# Antibody Fv substitutions against a DUF2642 domain-containing protein from Anaerobacillus

Target sequence: MNPLKKLKENSTSVSLELKIPYRGLTSVYGTILDIDEEKHSLLFYTVDFHVVEHFNLKDIDHITAGNQILSFIFVKD

Starting Fv, numbered sequentially along each chain: VH: QVQLVQSGAEVKKPGSSVKVSCKASGYSFSDFFMNWVRQAPGQGLEWMGRIFPEVDFTDYNGKFKGRVTITADKSTSTAYMELSSLRSEDTAVYYCARDIDLPEDNEYWGQGTLVTVSS VL: DIVMTQTPLSLPVTPGEPASISCRSSKSLLTPNGINLLYWYLQKPGQSPQLLIYQASNRASGVPDRFSGSGSGTDFTLKISRVEAEDVGVYYCAQDLEPPDTFGGGTKVEIK

This is the structural model for those sequences.
């Protein structure tokens, strides 16, 4: 959560690498607008589509910011 | 029909503040970015910032840092842009604009609000 | 900030003739998915800007097919195949890849 908050706070453009395609893409590029820690979800502006969308963290494989990769160790259960 | 209607023209003294309103209708106000763009007389377009009303996310052009505040009132579907510490070079037409939404592929602009800063 | 440079600054045309406007960006406007975040606007005299072209080459709803956009990365072109009297105004390119959104300086198209 802390790395996600820094990306949001800095308005850093990132790619969400998805486990299931979104509108035909397995990678969406844009900006994190909000983080719901209780629901484990992101409110994300998809720059490719000009659409704000909700993504569950369980549906995201990893996040790429430039050369950095942020992998989720969201465990189950 | 999407429509953005802005408040009327204003004449202000240097050092004062102005708050321009933009009332939206015809779409789900909280689900789109609202942008603010200004145009000084005879000049080009300058992006000031934007708001996403659902969560009050704001993003500002650093050139206006500390002087611009963008807000939204979801209950009235109205966005506001406030510019403080006005200078004569802030004389411009101020526009609100809703982002294009693909696949609708439409973008909508308000009619513009002339703000004149003069002593 | 991404700098957008338009040429020419002024473009006098005869109705029925083609027109071409160039826009160059200081940084590539391609997203990782290969989409160019480059937009063209027309501001007719006394009016608000209106979107003509989004993502470099797609016409916005209601825009006549005499308008076309092309280019990729840092070099983009707007073409009007046959200029009509209603096409006069100032044309702007713009990017929204990275905040702040930035506009070119404008190209004034007028009938000579």
């Amino acid at each position: 959560m802390n790395p996600l908050k820094k990306l949001k706070e800095n308005s850093t453009s990132v790619s969400l690498e998805l486990k299931i395609p979104y509108r035909g893409l397995t990678s969406v590029y844009g900006t994190i607008l909000d983080i719901d820690e209780e629901k484990h979800s992101l409110l994300f502006y998809t720059v490719d589509f000009h659409v704000v969308e909700h993504f569950n963290l369980k549906d995201i494989d990893h996040i790429t910011a430039g050369n950095q990769i942020l992998s989720f160790i969201f465990v189950k259960d | 029909q999407v429509q953005l209607v802005q408040s009327g023209a204003e004449v202000k003294k240097p050092g004062s503040s102005v708050k321009v309103s933009c009332k939206a209708s015809g779409y789900s106000f909280s689900d789109f970015f609202m942008n603010w763009v200004r145009q000084a007389p005879g000049q080009g377009l300058e992006w000031m910032g934007r708001i996403f009303p659902e969560v009050d996310f704001t993003d500002y052009n650093g050139k206006f840092k500390g002087r611009v505040t963008i807000t939204a009132d979801k209950s009235t579907s109205t966005a506001y842009m406030e510019l403080s510490s006005l200078r004569s070079e802030d004389t411009a037409v101020y526009y609100c604009a809703r982002d294009i939404d693909l696949p609708e592929d439409n973008e909508y602009w308000g009619q513009g609000t002339l703000v004149t800063v003069s002593s | 900030d991404i700098v957008m440079t338009q040429t020419p600054l002024s473009l006098p045309v005869t109705p029925g003739e083609p027109a071409s406007i160039s826009c160059r960006s200081s940084k590539s406007l391609l997203t990782p998915n290969g989409i160019n975040l480059l937009y063209w606007y027309l501001q007719k005299p006394g009016q608000s800007p209106q979107l003509l072209i989004y993502q470099a080459s797609n016409r916005a709803s209601g825009v006549p097919d005499r308008f076309s956009g092309s280019g990729s990365g840092t070099d983009f072109t707007l073409k009007i195949s046959r200029v009509e009297a209603e096409d006069v105004g100032v044309y702007y390119c713009a990017q929204d890849l990275e905040p702040p959104d930035t506009f070119g300086g404008g190209t004034k198209v007028e009938i000579k």

All structures and changes in binding described here were computed, and none was measured.

## Heavy-chain Phe52 to Met and light-chain Asn33 to Asp

The first mutant changed two residues of the starting Fv, the initial template. Heavy-chain Phe52, in CDR-H2, lay against target Leu33, Leu43 and Val52. Light-chain Asn33, in CDR-L1, touched target Leu25 and hydrogen-bonded to Asp48 and the Ser27 backbone.

The pair was predicted to be harmful. Met52 no longer reached target Leu43. Asp33 bonded to target Ser27 and the Tyr29 backbone but brought a negative charge close to Asp48, which also lost its hydrogen bond with light-chain Thr31. Repulsion and reduced packing were both plausible causes.

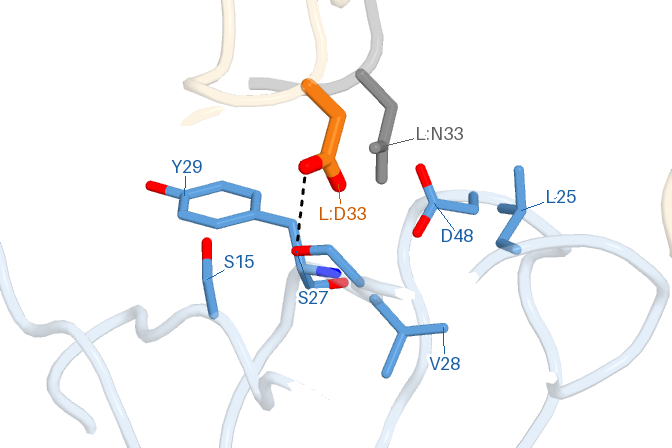
Light-chain Asn33 to Asp near target Ser27, Tyr29 and Asp48, with the old side chain gray, the new one orange and target residues blue. Dashes in these pictures mark polar contacts in a single prediction; the discussion ignores those that don't recur across predictions.

## Light-chain Leu37 to Tyr

Light-chain Leu37 made a hydrophobic contact from CDR-L1 with target Val47. Tyrosine here was predicted to be very harmful.

The ring kept Val47 and added packing and a hydrogen bond with target Asp48, while light-chain Leu97 reached target Tyr29. However, light-chain Thr31 lost its bond to Asp48, and light-chain Pro32 left Tyr29. The bulky side chain probably made its contacts at its neighbors' expense.

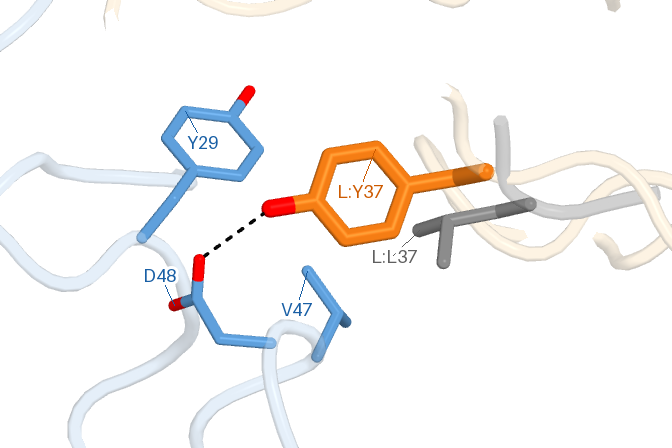
Light-chain Leu37 to Tyr, with target Tyr29, Val47 and Asp48.

## Light-chain Pro32 to Asn and Tyr39 to Leu

Light-chain Pro32 rested on target Tyr29, and light-chain Tyr39 both packed against and hydrogen-bonded to target His50. Replacing them together was predicted to be harmless, though it offered no gain, and the template stayed unchanged.

Asn32 only grazed target Ser15, and Leu39 made no lasting contact. Target Tyr29 also lost light-chain Thr31 but gained light-chain Leu97. That exchange may have compensated in part, although the contacts did not fully explain the tolerance.

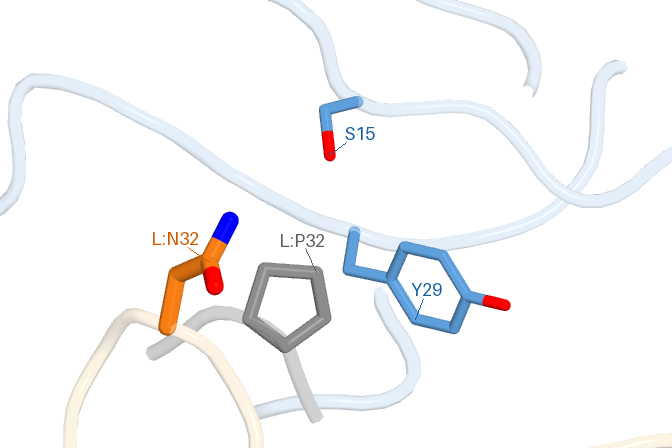
Light-chain Pro32 to Asn, with target Ser15 and Tyr29.

## Heavy-chain Leu102 to Thr

In CDR-H3, heavy-chain Leu102 leaned on target Phe49. The smaller, more polar threonine proved harmless in the prediction, with no advantage over the template. It merely brushed target Phe49 and His50, suggesting that the leucine's contact had contributed little.

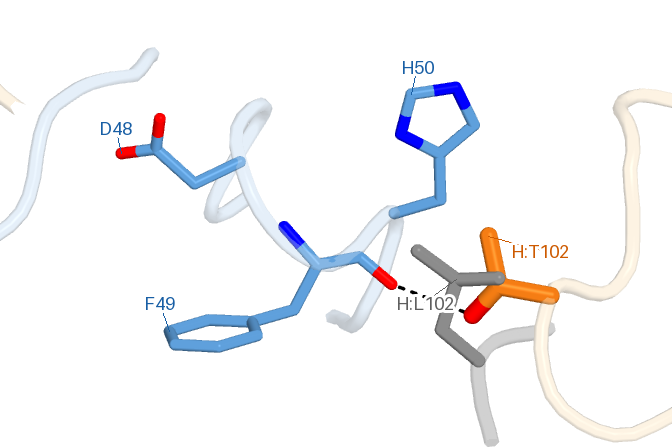
Heavy-chain Leu102 to Thr beside target Asp48, Phe49 and His50.

## Heavy-chain Phe33 to Tyr and Arg50 to Tyr

Heavy-chain Phe33, in CDR-H1, packed against target Leu33 and Tyr45, while heavy-chain Arg50, in CDR-H2, made only marginal contact with Tyr45. Tyrosines at both positions were predicted to be severely harmful.

The mutant could not be placed reliably on the target, so its contacts could not be read. An added hydroxyl at a hydrophobic contact or the loss of arginine's charge might have been responsible, but this mutant could not separate them.

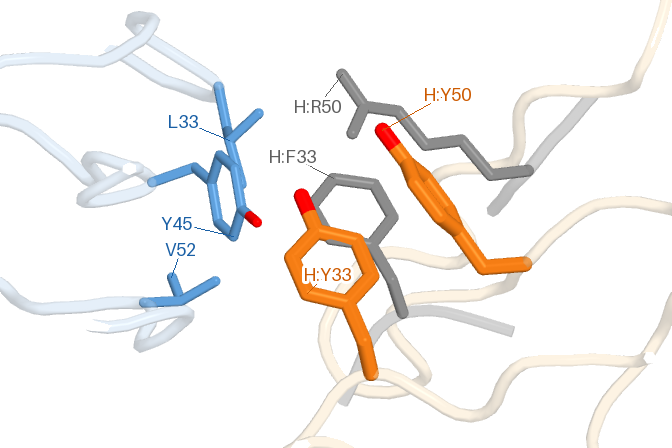
Heavy-chain Phe33 to Tyr and Arg50 to Tyr, with target Leu33, Tyr45 and Val52.

## Heavy-chain Phe57 to His and Leu102 to Ile

Heavy-chain Phe57, in CDR-H2, touched target Leu33, and heavy-chain Leu102 touched target Phe49. The two substitutions together were predicted to be helpful, and this mutant became the template.

His57 preserved the Leu33 contact, Ile102 covered target His50 as well as Phe49, and heavy-chain Asp59 gained a hydrogen bond to target Ser11. A smaller, polar ring may have suited this spot, or the branched isoleucine may have fitted better. Neither could be credited from this mutant alone.

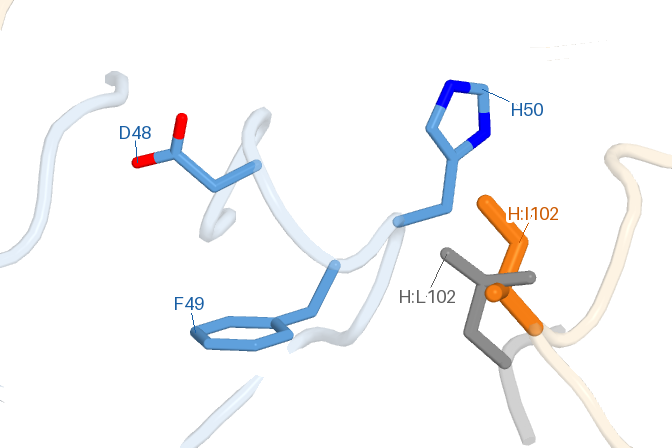
Heavy-chain Leu102 to Ile beside target Asp48, Phe49 and His50.

## Light-chain Ile35 to Pro

Light-chain Ile35 sat against target Asp48. The prediction for proline at this CDR-L1 position was strongly harmful.

Pro35 had no stable contact with the target, and light-chain Thr31 lost both its packing and its hydrogen bond with Asp48. A new backbone hydrogen bond between heavy-chain Ile102 and target Phe49 did not make up for this. Proline restricts the backbone and lacks an amide hydrogen, so it probably distorted the loop.

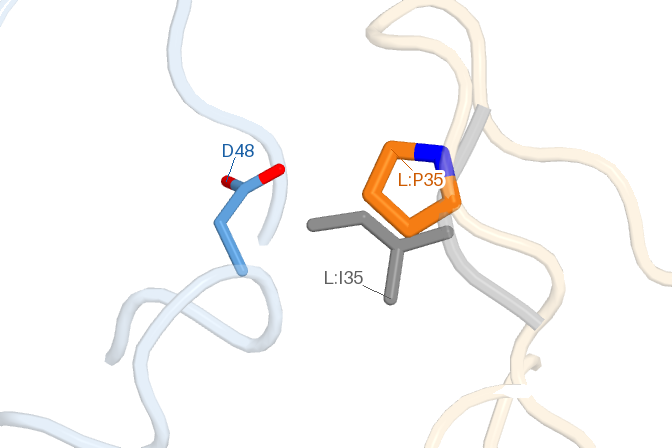
Light-chain Ile35 to Pro, with target Asp48.

## Light-chain Pro32 to Leu

Light-chain Pro32, the contact for target Tyr29, was now replaced on its own. Leucine was predicted to be very harmful.

It scarcely reached target Ser15 and Ser27. Light-chain Thr31 left target Tyr29, and heavy-chain Phe52 left target Leu43. Since the Asn32 double mutant had tolerated similar losses at Tyr29, removing proline was not a sufficient explanation. A hydrophobic side chain may have been poorly suited to the serines, and this time light-chain Leu97 gained no compensating contact.

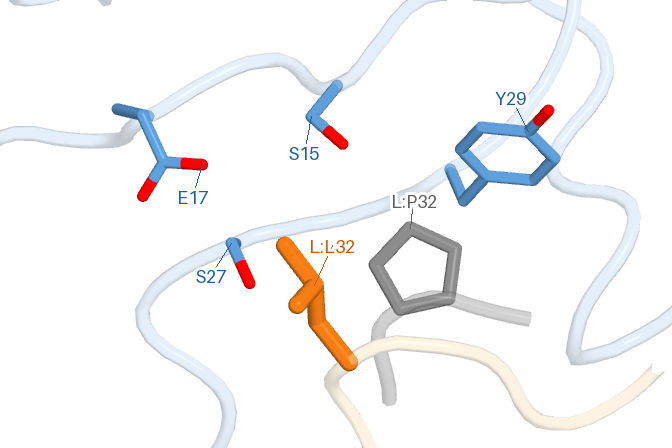
Light-chain Pro32 to Leu among target Ser15, Glu17, Ser27 and Tyr29.

## Light-chain Asn33 to Phe

In this template, light-chain Asn33 hydrogen-bonded to target Asp48 and the Ser27 backbone. Phenylalanine came out as harmful in the prediction.

Its ring spread over target Ser27, Val28, Tyr29 and Asp48, and heavy-chain His57 gained a bond to the target Leu33 backbone. The broader contact did not pay, perhaps because a large nonpolar ring covered polar groups that it could not satisfy.

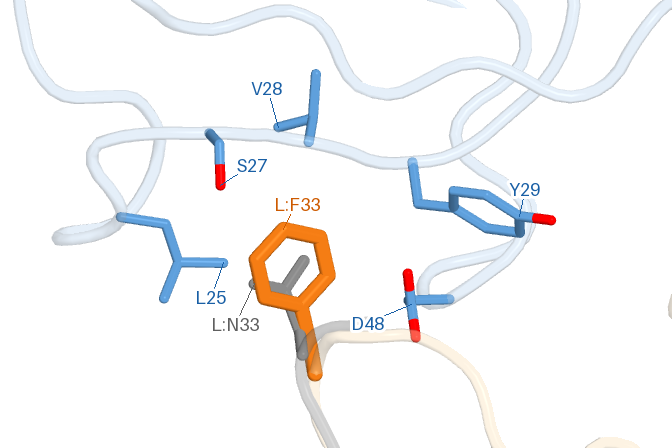
Light-chain Asn33 to Phe, with target Ser27, Val28, Tyr29 and Asp48.

## Heavy-chain Arg50 to Leu

Heavy-chain Arg50 was only just in contact with target Tyr45. Changing it to leucine was predicted to be highly harmful.

Leu50 made no persistent contact. Heavy-chain His57 gained a bond to the target Leu33 backbone, but heavy-chain Asp59 lost target Ser11, and light-chain Thr31 and Gln55 lost contacts with target Asp48. Such scattered effects suggested that the arginine supported the shape or charge balance of the binding site. Its removal could also have accounted for the double tyrosine result.

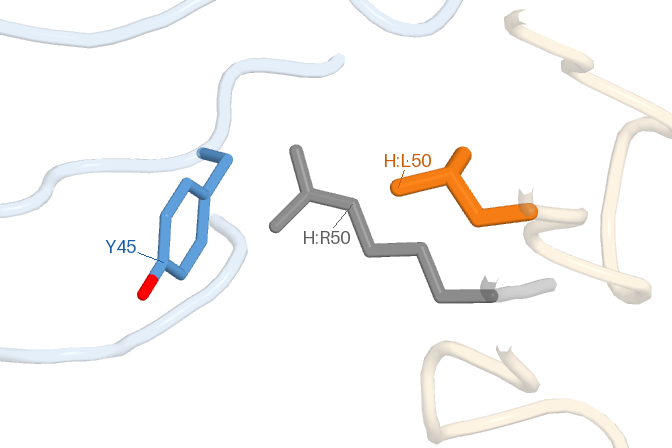
Heavy-chain Arg50 to Leu, with target Tyr45.

## Light-chain Leu37 to Tyr, with heavy-chain His57 and Ile102

Light-chain Leu37, still against target Val47, was changed to tyrosine in the updated template. The substitution was again predicted to be very harmful.

Tyr37 bonded to target Asp48 as before, while light-chain Thr31 lost that residue entirely and light-chain Pro32 lost target Tyr29. Gains at target His50 by heavy-chain Asp99 and Ile100, and at Tyr29 by light-chain Leu97, were not enough. The repeat supported the idea that the ring crowded CDR-L1.

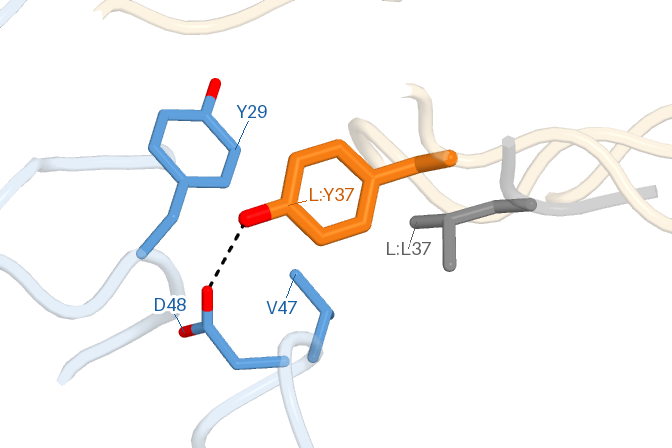
Light-chain Leu37 to Tyr in the updated template, with target Tyr29, Val47 and Asp48.

## Light-chain Leu37 to Gln

The same leucine, next to target Val47, was then replaced by glutamine. This was predicted to be helpful and was carried into the template.

Gln37 retained Val47, light-chain Leu97 picked up target Tyr29, and heavy-chain His57 bonded to the target Leu33 backbone. Both added contacts had also appeared in harmful mutants, but here nothing was lost. A slender, flexible amide probably suited the polar surroundings of target Asp48 without displacing its neighbors.

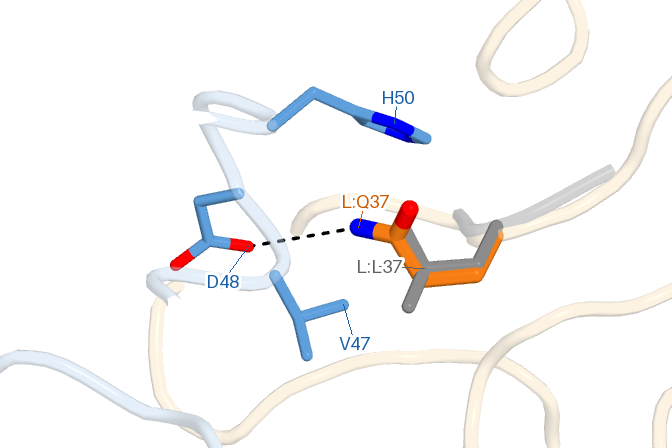
Light-chain Leu37 to Gln near target Val47, Asp48 and His50.

## Heavy-chain Asp99 to Glu

From CDR-H3, heavy-chain Asp99 hydrogen-bonded to target Tyr45 and His50. Lengthening it to glutamate was predicted to be harmful.

Glu99 kept the Tyr45 bond and packed against that ring, but lost His50, which bonded to the heavy-chain Ile100 backbone instead. With the charge unchanged, the likely problem was reach: the extra methylene moved the carboxylate from where it could serve both partners.

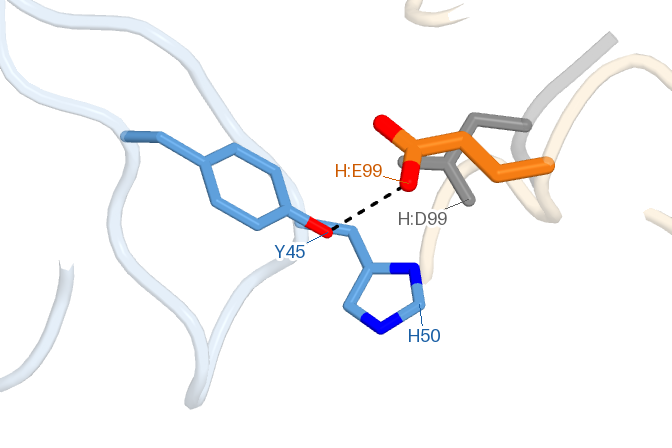
Heavy-chain Asp99 to Glu, with target Tyr45 and His50.

## Light-chain Thr31 to Ile

Light-chain Thr31 packed against target Tyr29 and Asp48 and hydrogen-bonded to the latter. Isoleucine, also branched but without a hydroxyl, had a harmful predicted effect.

Ile31 kept the packing but could not form the bond, and light-chain Ile35 slipped off Asp48. The heavy-chain Ile100 backbone gained a bond to target His50. The result pointed to the threonine hydroxyl as important, in line with earlier harmful mutants that had lost its bond indirectly.

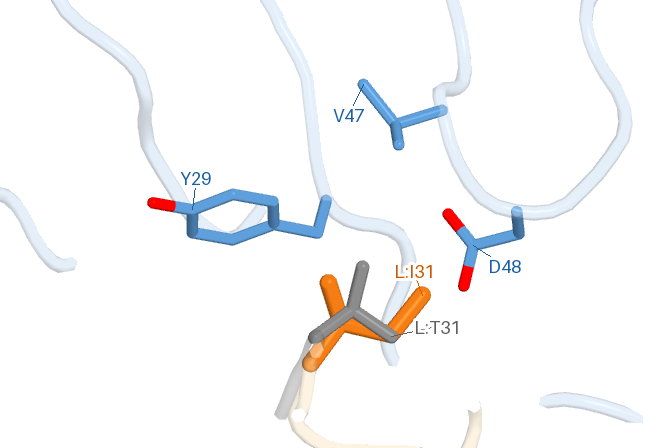
Light-chain Thr31 to Ile, with target Tyr29, Val47 and Asp48.

## Light-chain Asn33 to Val

Light-chain Asn33 touched target Leu25 and bonded to Asp48 and the Ser27 backbone. Valine was predicted to be harmless, without improving on the template, and was not kept.

Val33 packed against Leu25 and Asp48 with neither hydrogen bond. Those bonds therefore seemed dispensable, and the earlier phenylalanine result was more likely a matter of bulk.

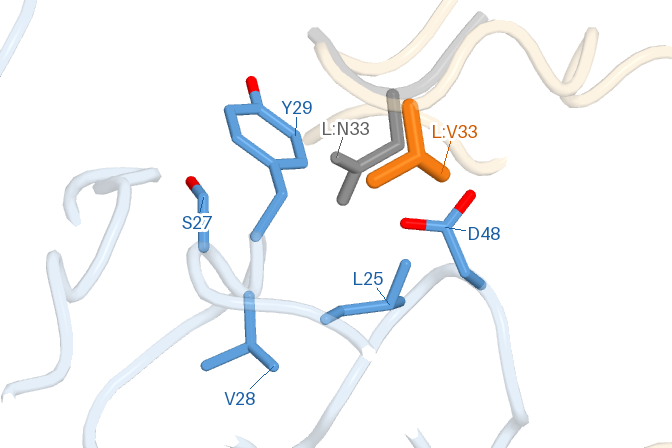
Light-chain Asn33 to Val, with target Leu25, Ser27 and Asp48.

## Light-chain Asp101 to Ile

Light-chain Asp101, in CDR-L3, had no regular contact with the target. Its change to isoleucine was predicted to be helpful, giving a new template.

Ile101 did not engage the target either, and hydrogen bonds were lost between light-chain Asn33 and target Asp48 and between light-chain Asp96 and target His50. The contacts did not explain the gain. Removing a negative charge or altering the loop's packing may have acted indirectly.

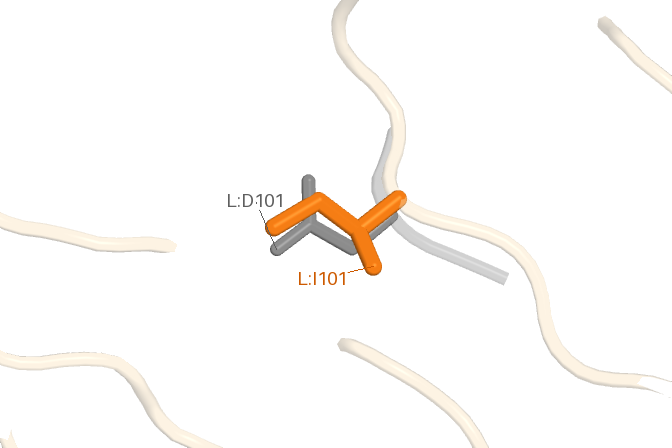
Light-chain Asp101 to Ile, with no target residue near enough to be drawn.

## Heavy-chain Ile102 to Leu

Heavy-chain Ile102, lying against target Phe49 and His50, was returned to the original leucine. The reversal was harmless by prediction but no better, so isoleucine stayed.

Leu102 touched the same residues. This suggested that heavy-chain His57 had supplied most of the earlier paired gain, although the template had changed since then.

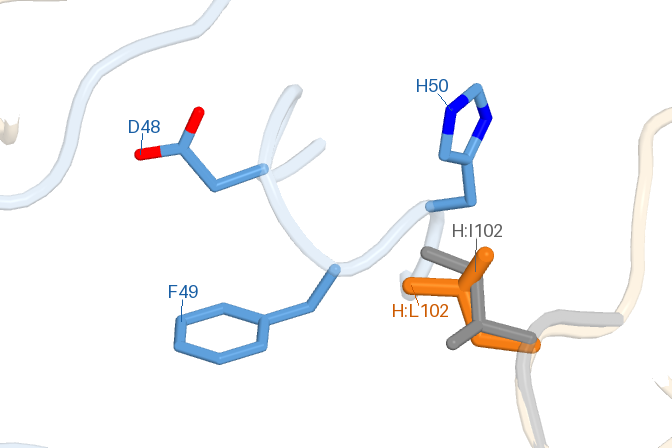
Heavy-chain Ile102 to Leu beside target Asp48, Phe49 and His50.

## Light-chain Ile35 to Val

Light-chain Ile35, against target Asp48, was shortened to valine. Predicted binding was essentially unchanged, and this harmless substitution was not adopted.

Val35 held the same contact. Set beside the proline result, this suggested that backbone shape mattered more here than side-chain length.

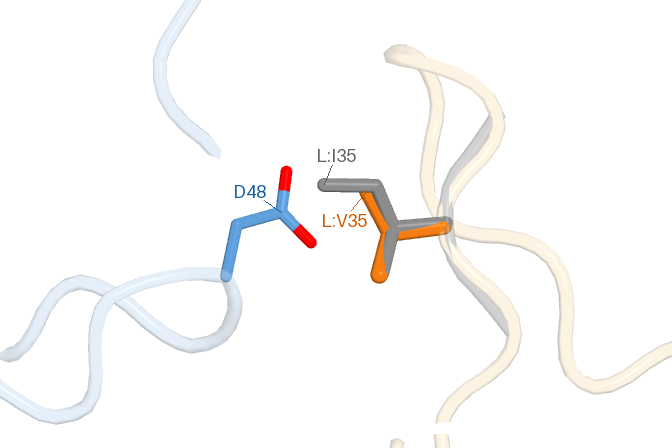
Light-chain Ile35 to Val, with target Asp48.

## The final Fv and what the target favored

The best design carried heavy-chain Phe57 to His and Leu102 to Ile, and light-chain Leu37 to Gln and Asp101 to Ile. Its predicted binding was much better than that of the starting Fv, and its interface was modelled with confidence.

Final sequence: VH: QVQLVQSGAEVKKPGSSVKVSCKASGYSFSDFFMNWVRQAPGQGLEWMGRIFPEVDHTDYNGKFKGRVTITADKSTSTAYMELSSLRSEDTAVYYCARDIDIPEDNEYWGQGTLVTVSS VL: DIVMTQTPLSLPVTPGEPASISCRSSKSLLTPNGINQLYWYLQKPGQSPQLLIYQASNRASGVPDRFSGSGSGTDFTLKISRVEAEDVGVYYCAQDLEPPITFGGGTKVEIK

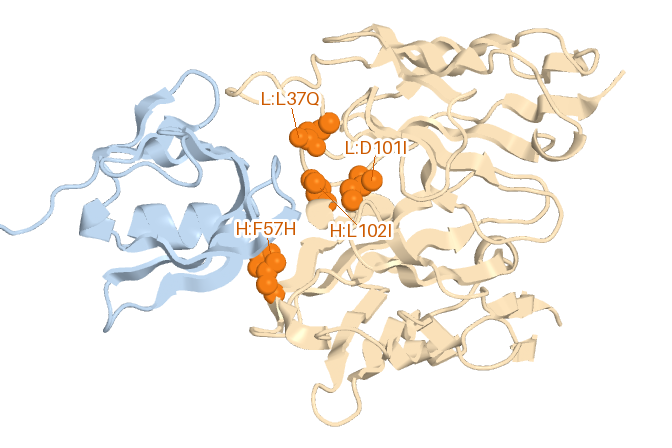
The whole final complex, with the target pale blue, the Fv pale orange and side chains that differ from the start as orange spheres.

The predictions favored hydrophobic cover for target Leu33, Leu43, Tyr45 and Val52, supplied by heavy-chain Phe33, Phe52 and Val55. Beside them, the polar ring of heavy-chain His57 packed against target Leu33 and bonded to its backbone and to Ser11. Target Tyr45 and His50 suited the short carboxylate of heavy-chain Asp99. Heavy-chain Arg50 was worth keeping despite its minimal contact, whereas heavy-chain position 102 accepted leucine, isoleucine or threonine.

Around target Tyr29, Val47 and Asp48, the predictions favored an undisturbed CDR-L1 with compact side chains and neutral hydrogen-bond donors. The key residues were light-chain Thr31 and Gln37, both bonded to Asp48 in the final model. Light-chain position 33 accepted asparagine or valine, and position 35 isoleucine or valine. Away from the target, light-chain position 101 preferred isoleucine to aspartate.

The changes to avoid were aromatic bulk at light-chain positions 33 and 37, leucine at 32, proline at 35, loss of the hydroxyl at 31 and, less certainly, a negative charge beside target Asp48. New contacts did not improve predicted binding when they displaced the ones already holding that residue.